The target is a HEAT repeat domain-containing protein from Adhaeribacter.

Target sequence: MNSATQTSTLTEYDLTGTVSHLYNLLEQNPELFPILFREMMDNPKSQIRLRAGNAVEKAARKNPALLLPFRAEMLEAITKPLNNEAIWHVALLLGYINPEGDDLALAVNKLFHWLDSVPHKFVKVNCLQTLALLALKHSWLQPEVTEMLEAALEHESFAIQARARILLKQFKPKKNSIGSKQKSISGGI

Starting minibinder: DEDDRRRRRRRIRMSLKRLLKKIRKIIKRLIKLIRKLKRSDDPEEVMKQIKDAKLRLKVLIGMYQLTKEDEEEAERDDDDDSDDDR

Co-folded model of the target and the binder:
Amino acid sequence: MNSATQTSTLTEYDLTGTVSHLYNLLEQNPELFPILFREMMDNPKSQIRLRAGNAVEKAARKNPALLLPFRAEMLEAITKPLNNEAIWHVALLLGYINPEGDDLALAVNKLFHWLDSVPHKFVKVNCLQTLALLALKHSWLQPEVTEMLEAALEHESFAIQARARILLKQFKPKKNSIGSKQKSISGGI
Amino acid sequence: DEDDRRRRRRRIRMSLKRLLKKIRKIIKRLIKLIRKLKRSDDPEEVMKQIKDAKLRLKVLIGMYQLTKEDEEEAERDDDDDSDDDR
């Protein structure tokens, strides 16, 4: 029939709208997720890729299963050069696809590389976030990730310092979370 | 400029040294785990530790290779910036 089937397509108006608009469409129409993922990866206009990517990130954080059809594509994509915009989104999404084995080692190496090589602070924040998430799942990774987070406490960017501080607290494995009063102690973090 | 490039090269060298030390330590640990496997009453737990150590080694080797690429890039920047008199 007609316009009711538009739930499986995205208009140019939708793609040029706000991230909140795109995210609301995804919540009401999960079948649009593959289309929006494709726009994030392939649309020729960087502003549309950015808006799509932000909406994809929000949806995948709440429902990582949405990424299952794209898992293999993402893991192959990181074996190739990516522009900084794509790295921004992929760095976060790698944590949601839960890589294992050789795929995990690949993802971790790319995240450490991007953290060092990409001069974009939000890419760095996403790398920190994902590495910490993976280290909670894979304890053998904790020595390198802890060292990285401690180094990030001295980063010039306040955003990176603040994220590192938060992640170090979440990263600690002990359940003795009795009031973490860390102020006034010189050795801090 | 020259001070920034010198600091970058020094950071790269220190990072390579630290990574090699970690790689040597994890290889020693793998050797110990393999010996333990042969005489262990709980071979499944030891195999899990071997699997994890192998993955950590793979990560450390990957970090070393990427840092080595940074060293090669830094050397190319020096060649491009040199006066031709060496």

All complexes described here are computer models, so every binding outcome is a prediction rather than a measurement.

## Variant 1

On the binder's second helix, D52 rests against target W140, while R56 touches W140 and P143 and forms a salt bridge with E144. What do D52I and R56Y do?

Result: The variant is inferior to the starting design by the score. Both new residues touch W140, and Y56 hydrogen-bonds to E144, but the salt bridge and P143 contact disappear. A neutral tyrosine may be a poor substitute for arginine beside glutamate, though I52 could also contribute.

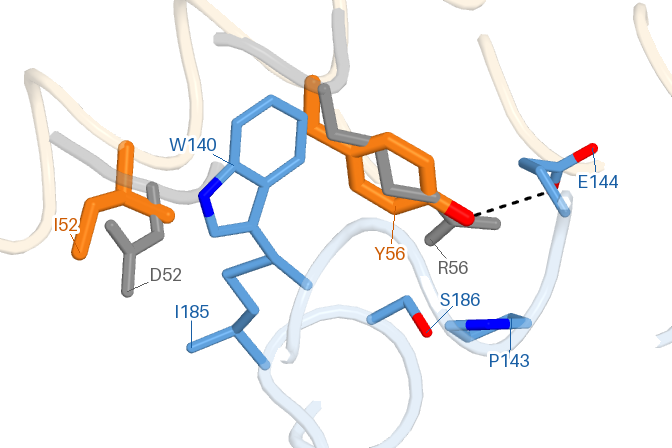
R56Y and D52I near target W140, P143 and E144, with old side chains gray, new ones orange and target residues blue. Only one of the repeated predictions is pictured each time, with dashes for its possible hydrogen bonds; some don't hold up in repeat predictions, and the text doesn't count them.

## Variant 2

Binder L55 lies against target G101 and W140, and K58 pairs with D102 and touches A105. How do the beta-branched replacements L55V and K58I fare?

Result: By the score, they are inferior. V55 keeps both partners, while I58 retains A105, loses the salt bridge and gains a backbone hydrogen bond with N109. The binder shifts, its L66 reaching target F112 and its D52 leaving W140. The shorter side chains may seat the helix less well.

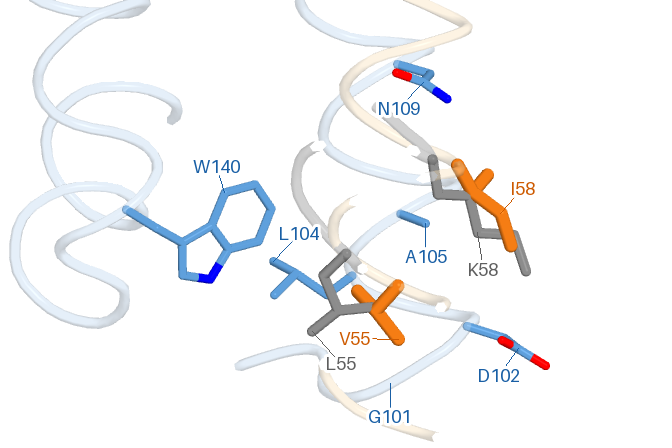
L55V and K58I beside target G101, D102, A105 and W140.

## Variant 3

L55I reshapes the same leucine, and G62Q adds a side chain where the binder's second helix grazes target N109. Is there room for both?

Result: This variant is far inferior by the score, and modeling finds no reliable binding arrangement. Glutamine may crowd a close approach, or isoleucine may fit poorly, but there are no dependable contacts to tell us.

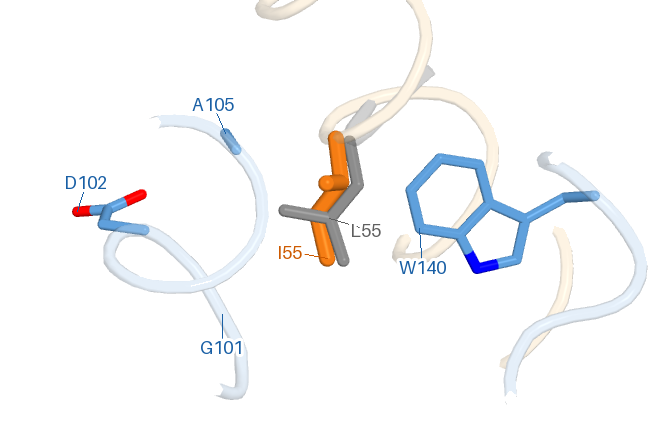
L55I beside target G101, A105 and W140.

## Variant 4

Binder V59 nestles among target A105, V108 and W140, next to K58 and its bridge to D102. What follows from K58Y and V59Q?

Result: The score marks the pair as inferior. Y58 lies against D102 and A105, and Q59 keeps valine's partners while adding hydrogen bonds with N109. Elsewhere, binder R11 and M63 gain contacts and L60 loses one. The additions may not repay the cost of placing a polar amide in a hydrophobic patch, although the tyrosine could also be responsible.

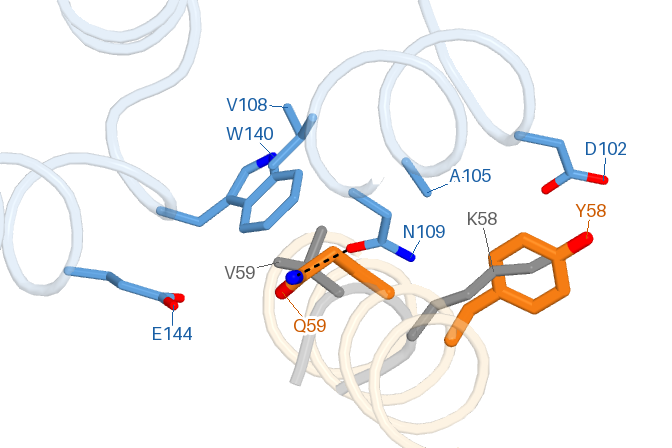
V59Q and K58Y near target D102, A105, V108, N109 and W140.

## Variant 5

Binder K58 still meets target D102 and A105, and L66, two turns along, touches H113. What happens with two methionines, K58M and L66M?

Result: The variant is superior by the score and becomes the running best. M58 lies against D102 and A105 and has a backbone hydrogen bond with N109, while M66 reaches both H113 and D116. Flexible, nonpolar methionine may adapt well to these surfaces. Neither replacement is tested alone, but the design evidently can do without the salt bridge at 58.

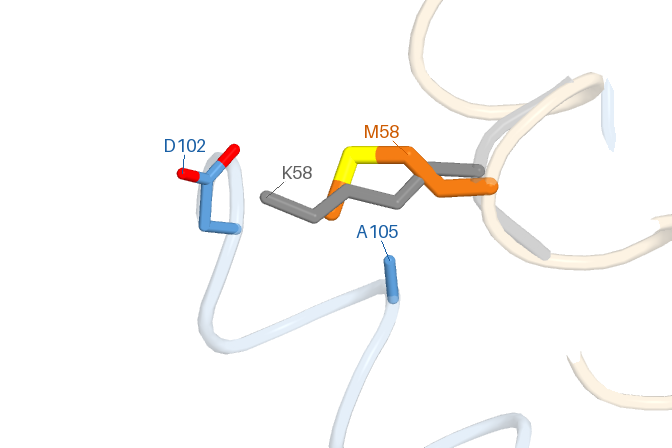
K58M beside target D102 and A105.

## Variant 6

From the binder's first helix, K22 bridges to target E144 and E147, while L55 covers G101 and W140. What if K22N and L55K remove one lysine and add another?

Result: The design is far inferior to the running best by the score. N22 offers only a hydrogen bond to E144, K55 loses G101, and binder M58 leaves D102 and A105. New contacts from binder R11 and M66 do not compensate. Lost charge pairing and disturbed hydrophobic packing probably both matter.

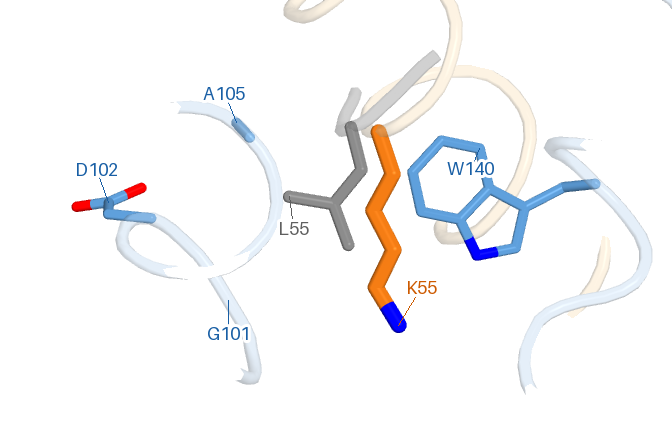
L55K near target G101, D102, A105 and W140.

## Variant 7

Consider binder L55 again, on target G101 and W140, and G62, just brushing N109. How does L55V behave alongside G62E?

Result: By the score, the combination is far inferior. V55 adds L104 and A105 to its partners and E62 meets N109, but binder V59 loses A105 and W140, and M58 loses D102. Both variants that enlarge G62 fare very poorly, suggesting that space is tight there, although both also alter L55.

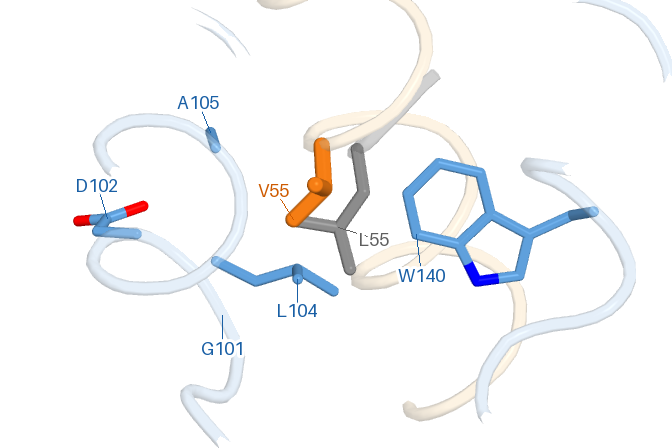
L55V among target G101, L104, A105 and W140.

## Variant 8

Binder R56 spans target W140, P143 and E144, and V59 sits on A105, V108 and W140. What is the effect of R56K, which keeps a charge, with V59E, which introduces one?

Result: The outcome is far inferior by the score, with no trustworthy placement of the binder. Burying glutamate in a hydrophobic patch is a likely cause, consistent with the earlier glutamine at 59. Lysine's smaller charged group may also substitute imperfectly for arginine's.

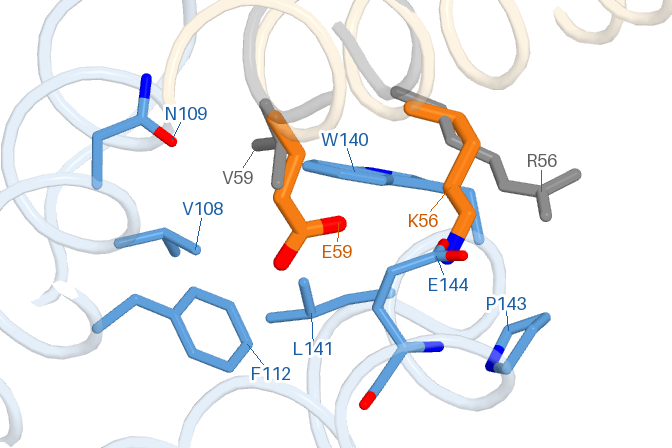
V59E and R56K, laid onto the earlier design's pose, near target V108, F112, W140 and E144.

## Variant 9

In the running best, binder M63 touches target F112 and E144, and M66 touches H113 and D116. How do the branched side chains of M63L and M66I compare?

Result: They are superior by the score, and this becomes the running best, with M58 retained. L63 keeps both partners, I66 adds F112 to its own, and binder V59 now reaches F112 too. Less flexible hydrophobic residues gathered around this aromatic ring plausibly explain the gain, which belongs to the pair.

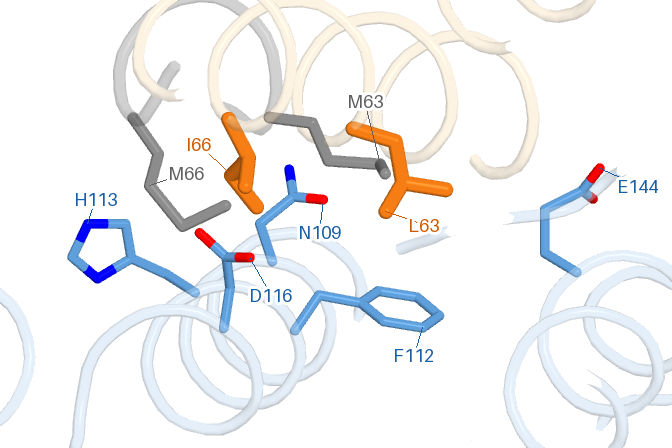
M66I and M63L around target F112, H113, D116 and E144.

## Variant 10

Along the binder's second helix, K51 skims target G101, and D70 lies near the similarly charged D116. Do K51E and D70S matter?

Result: The score is essentially level, so the running best stays. S70 removes one like-charge pairing, but E51 creates another with target D102, and binder R56 loses P143. The effects may cancel, or each may be small.

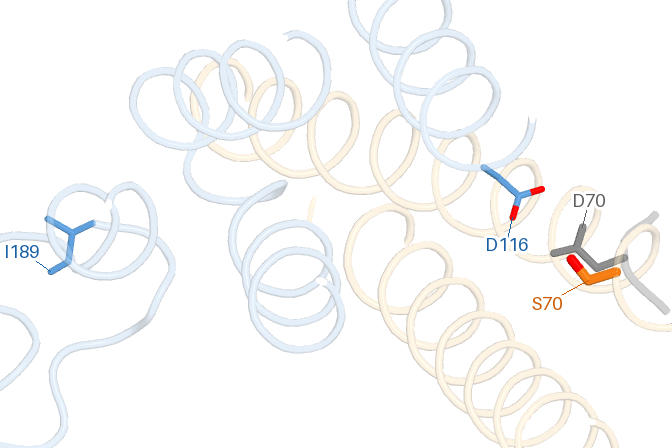
D70S near target D116.

## Variant 11

Neither D1, at the binder's tip, nor I26, in its first helix, has a lasting target contact. What comes of D1S and I26V?

Result: The variant is comparable by the score and is not kept. Both new residues remain clear of the target, which probably explains the tolerance.

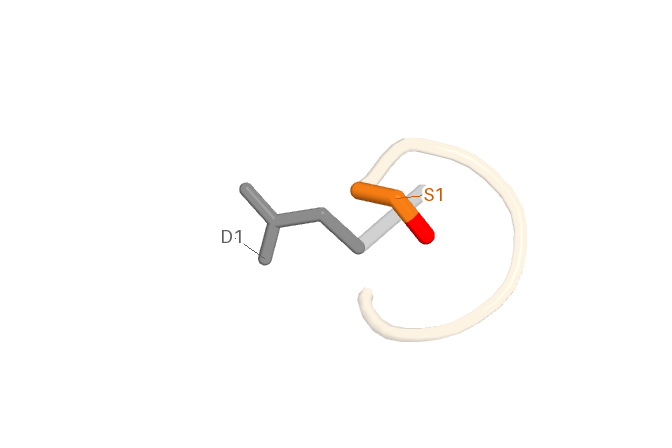
D1S, with no target residue close enough to draw.

## Variant 12

I12 and K28, in the binder's first helix, also lack steady target partners. Would the helix-favoring replacements I12L and K28A register?

Result: By the score, little changes, and the running best stands. Neither gains a contact, and any benefit to the helix goes unseen.

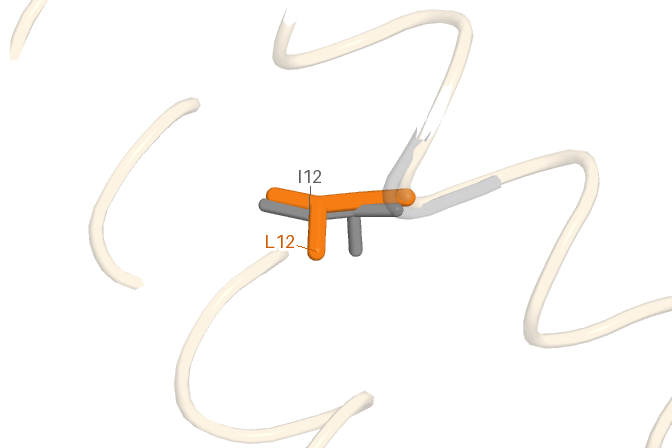
I12L, with no target residue within drawing range.

## Variant 13

M47 and R76 flank the binding stretch of the binder's second helix without holding the target. What about M47A and R76Q?

Result: The score is much the same, and both are left behind. Neither engages the target. Binder R56 again loses P143, suggesting that this contact is dispensable.

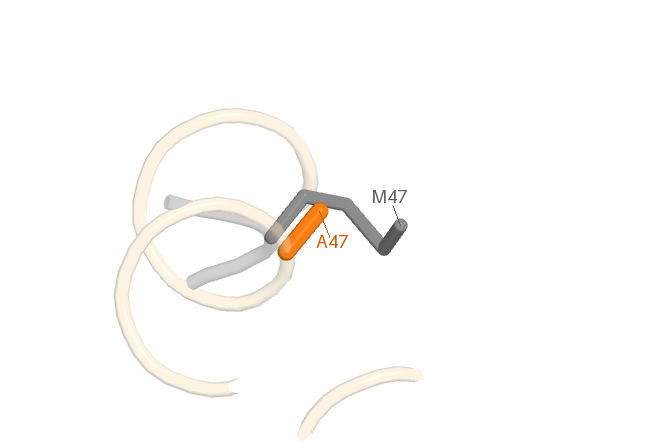
M47A, with no nearby target residue to show.

## Variant 14

Binder I26 has no steady target partner, and K51 only skirts G101. What does shortening both, through I26A and K51S, do?

Result: The variant roughly ties the running best by the score and does not replace it. Neither new residue holds the target, and binder R56 leaves P143. The lysine's faint contact apparently adds little.

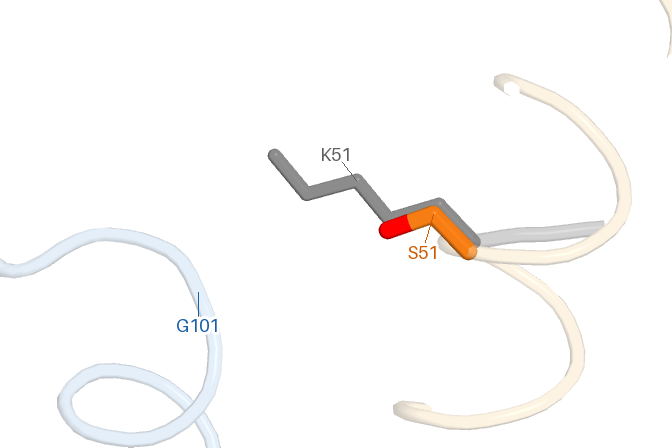
K51S near target G101.

## Variant 15

E71, in the binder's second helix, and D85, in its tail, make no sustained target contact. How does removing their charges with E71L and D85A play out?

Result: The design is inferior by the score. Neither new residue engages the target, yet the binder shifts, breaking the salt bridges from its R18 to target E147 and from its K22 to E144. Those losses may matter, but the contacts do not explain the shift.

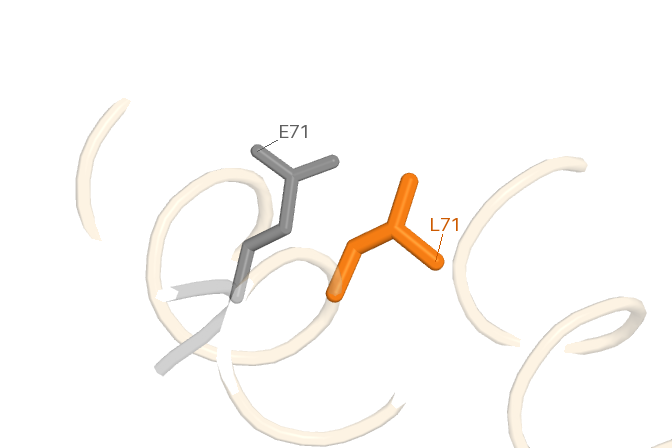
E71L, with no target residue near enough to appear.

## Variant 16

Binder S15, in the first helix, grazes target G188, and K54, in the second, now bridges to D102. What happens with S15Q and K54T?

Result: The score hardly moves, and the running best is retained. Both contacts vanish, suggesting that this salt bridge contributes little, perhaps because water competes for it.

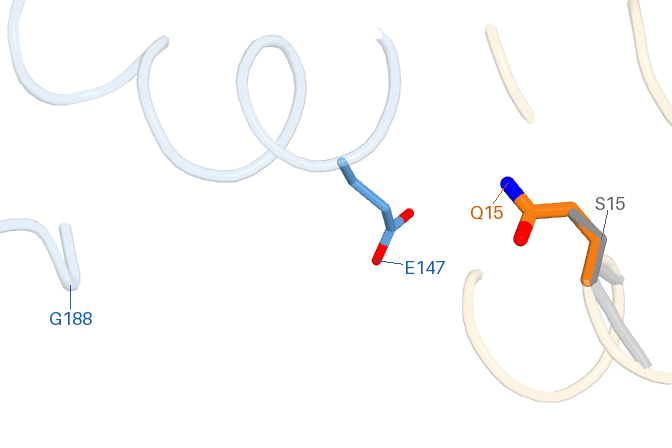
S15Q near target E147 and G188.

## Variant 17

Binder R18 pairs with target E147 and touches S186, while L60 leans on E144. What do R18I and L60I bring?

Result: By the score, the variant is on a par with the running best, which stays. I60 keeps E144, while I18 has no steady partner. The arginine's contacts therefore seem optional.

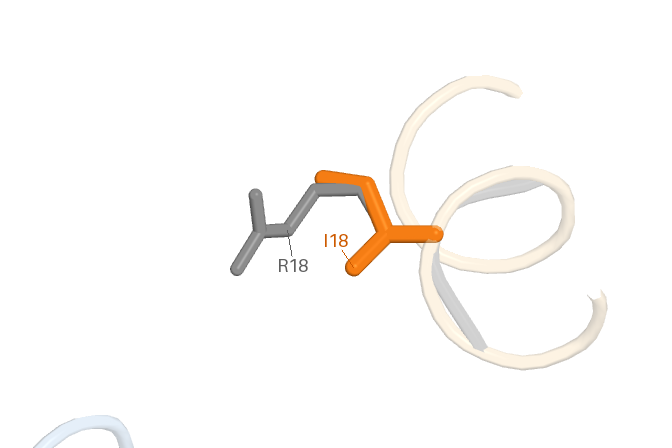
R18I, with the old binder laid onto the new pose and no target residue close enough to draw.

## What the target wants

The best design overall is variant 9, which carries K58M, M63L and L66I relative to the start. It is superior to the start by the score, and its interface is modeled with confidence.

Final sequence: DEDDRRRRRRRIRMSLKRLLKKIRKIIKRLIKLIRKLKRSDDPEEVMKQIKDAKLRLMVLIGLYQITKEDEEEAERDDDDDSDDDR

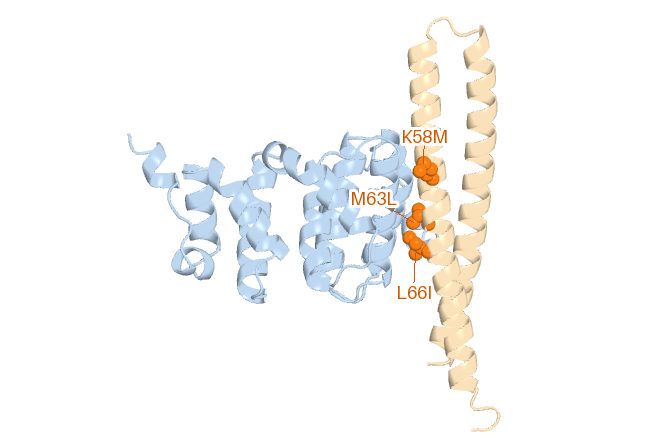
The final complex, with the target pale blue, the binder pale orange and side chains that differ from the start as orange spheres.

The predictions favor a hydrophobic stripe along the binder's second helix: leucine at 55 against target G101 and W140, methionine at 58 over A105, and valine at 59 among A105, V108, F112 and W140. Leucine at 63 and isoleucine at 66 complete the packing around F112.

Beside that stripe, they favor keeping binder R56 and K22 positive, opposite the target's acidic E144 and E147. The salt bridges from binder R18 and K54 appear less important.

They disfavor replacing binder L55, placing polar or charged residues at 59, and enlarging G62, though each lesson comes from paired replacements. Most changes away from the interface are predicted to be neutral, but removing the charges at binder E71 and D85 together is best avoided.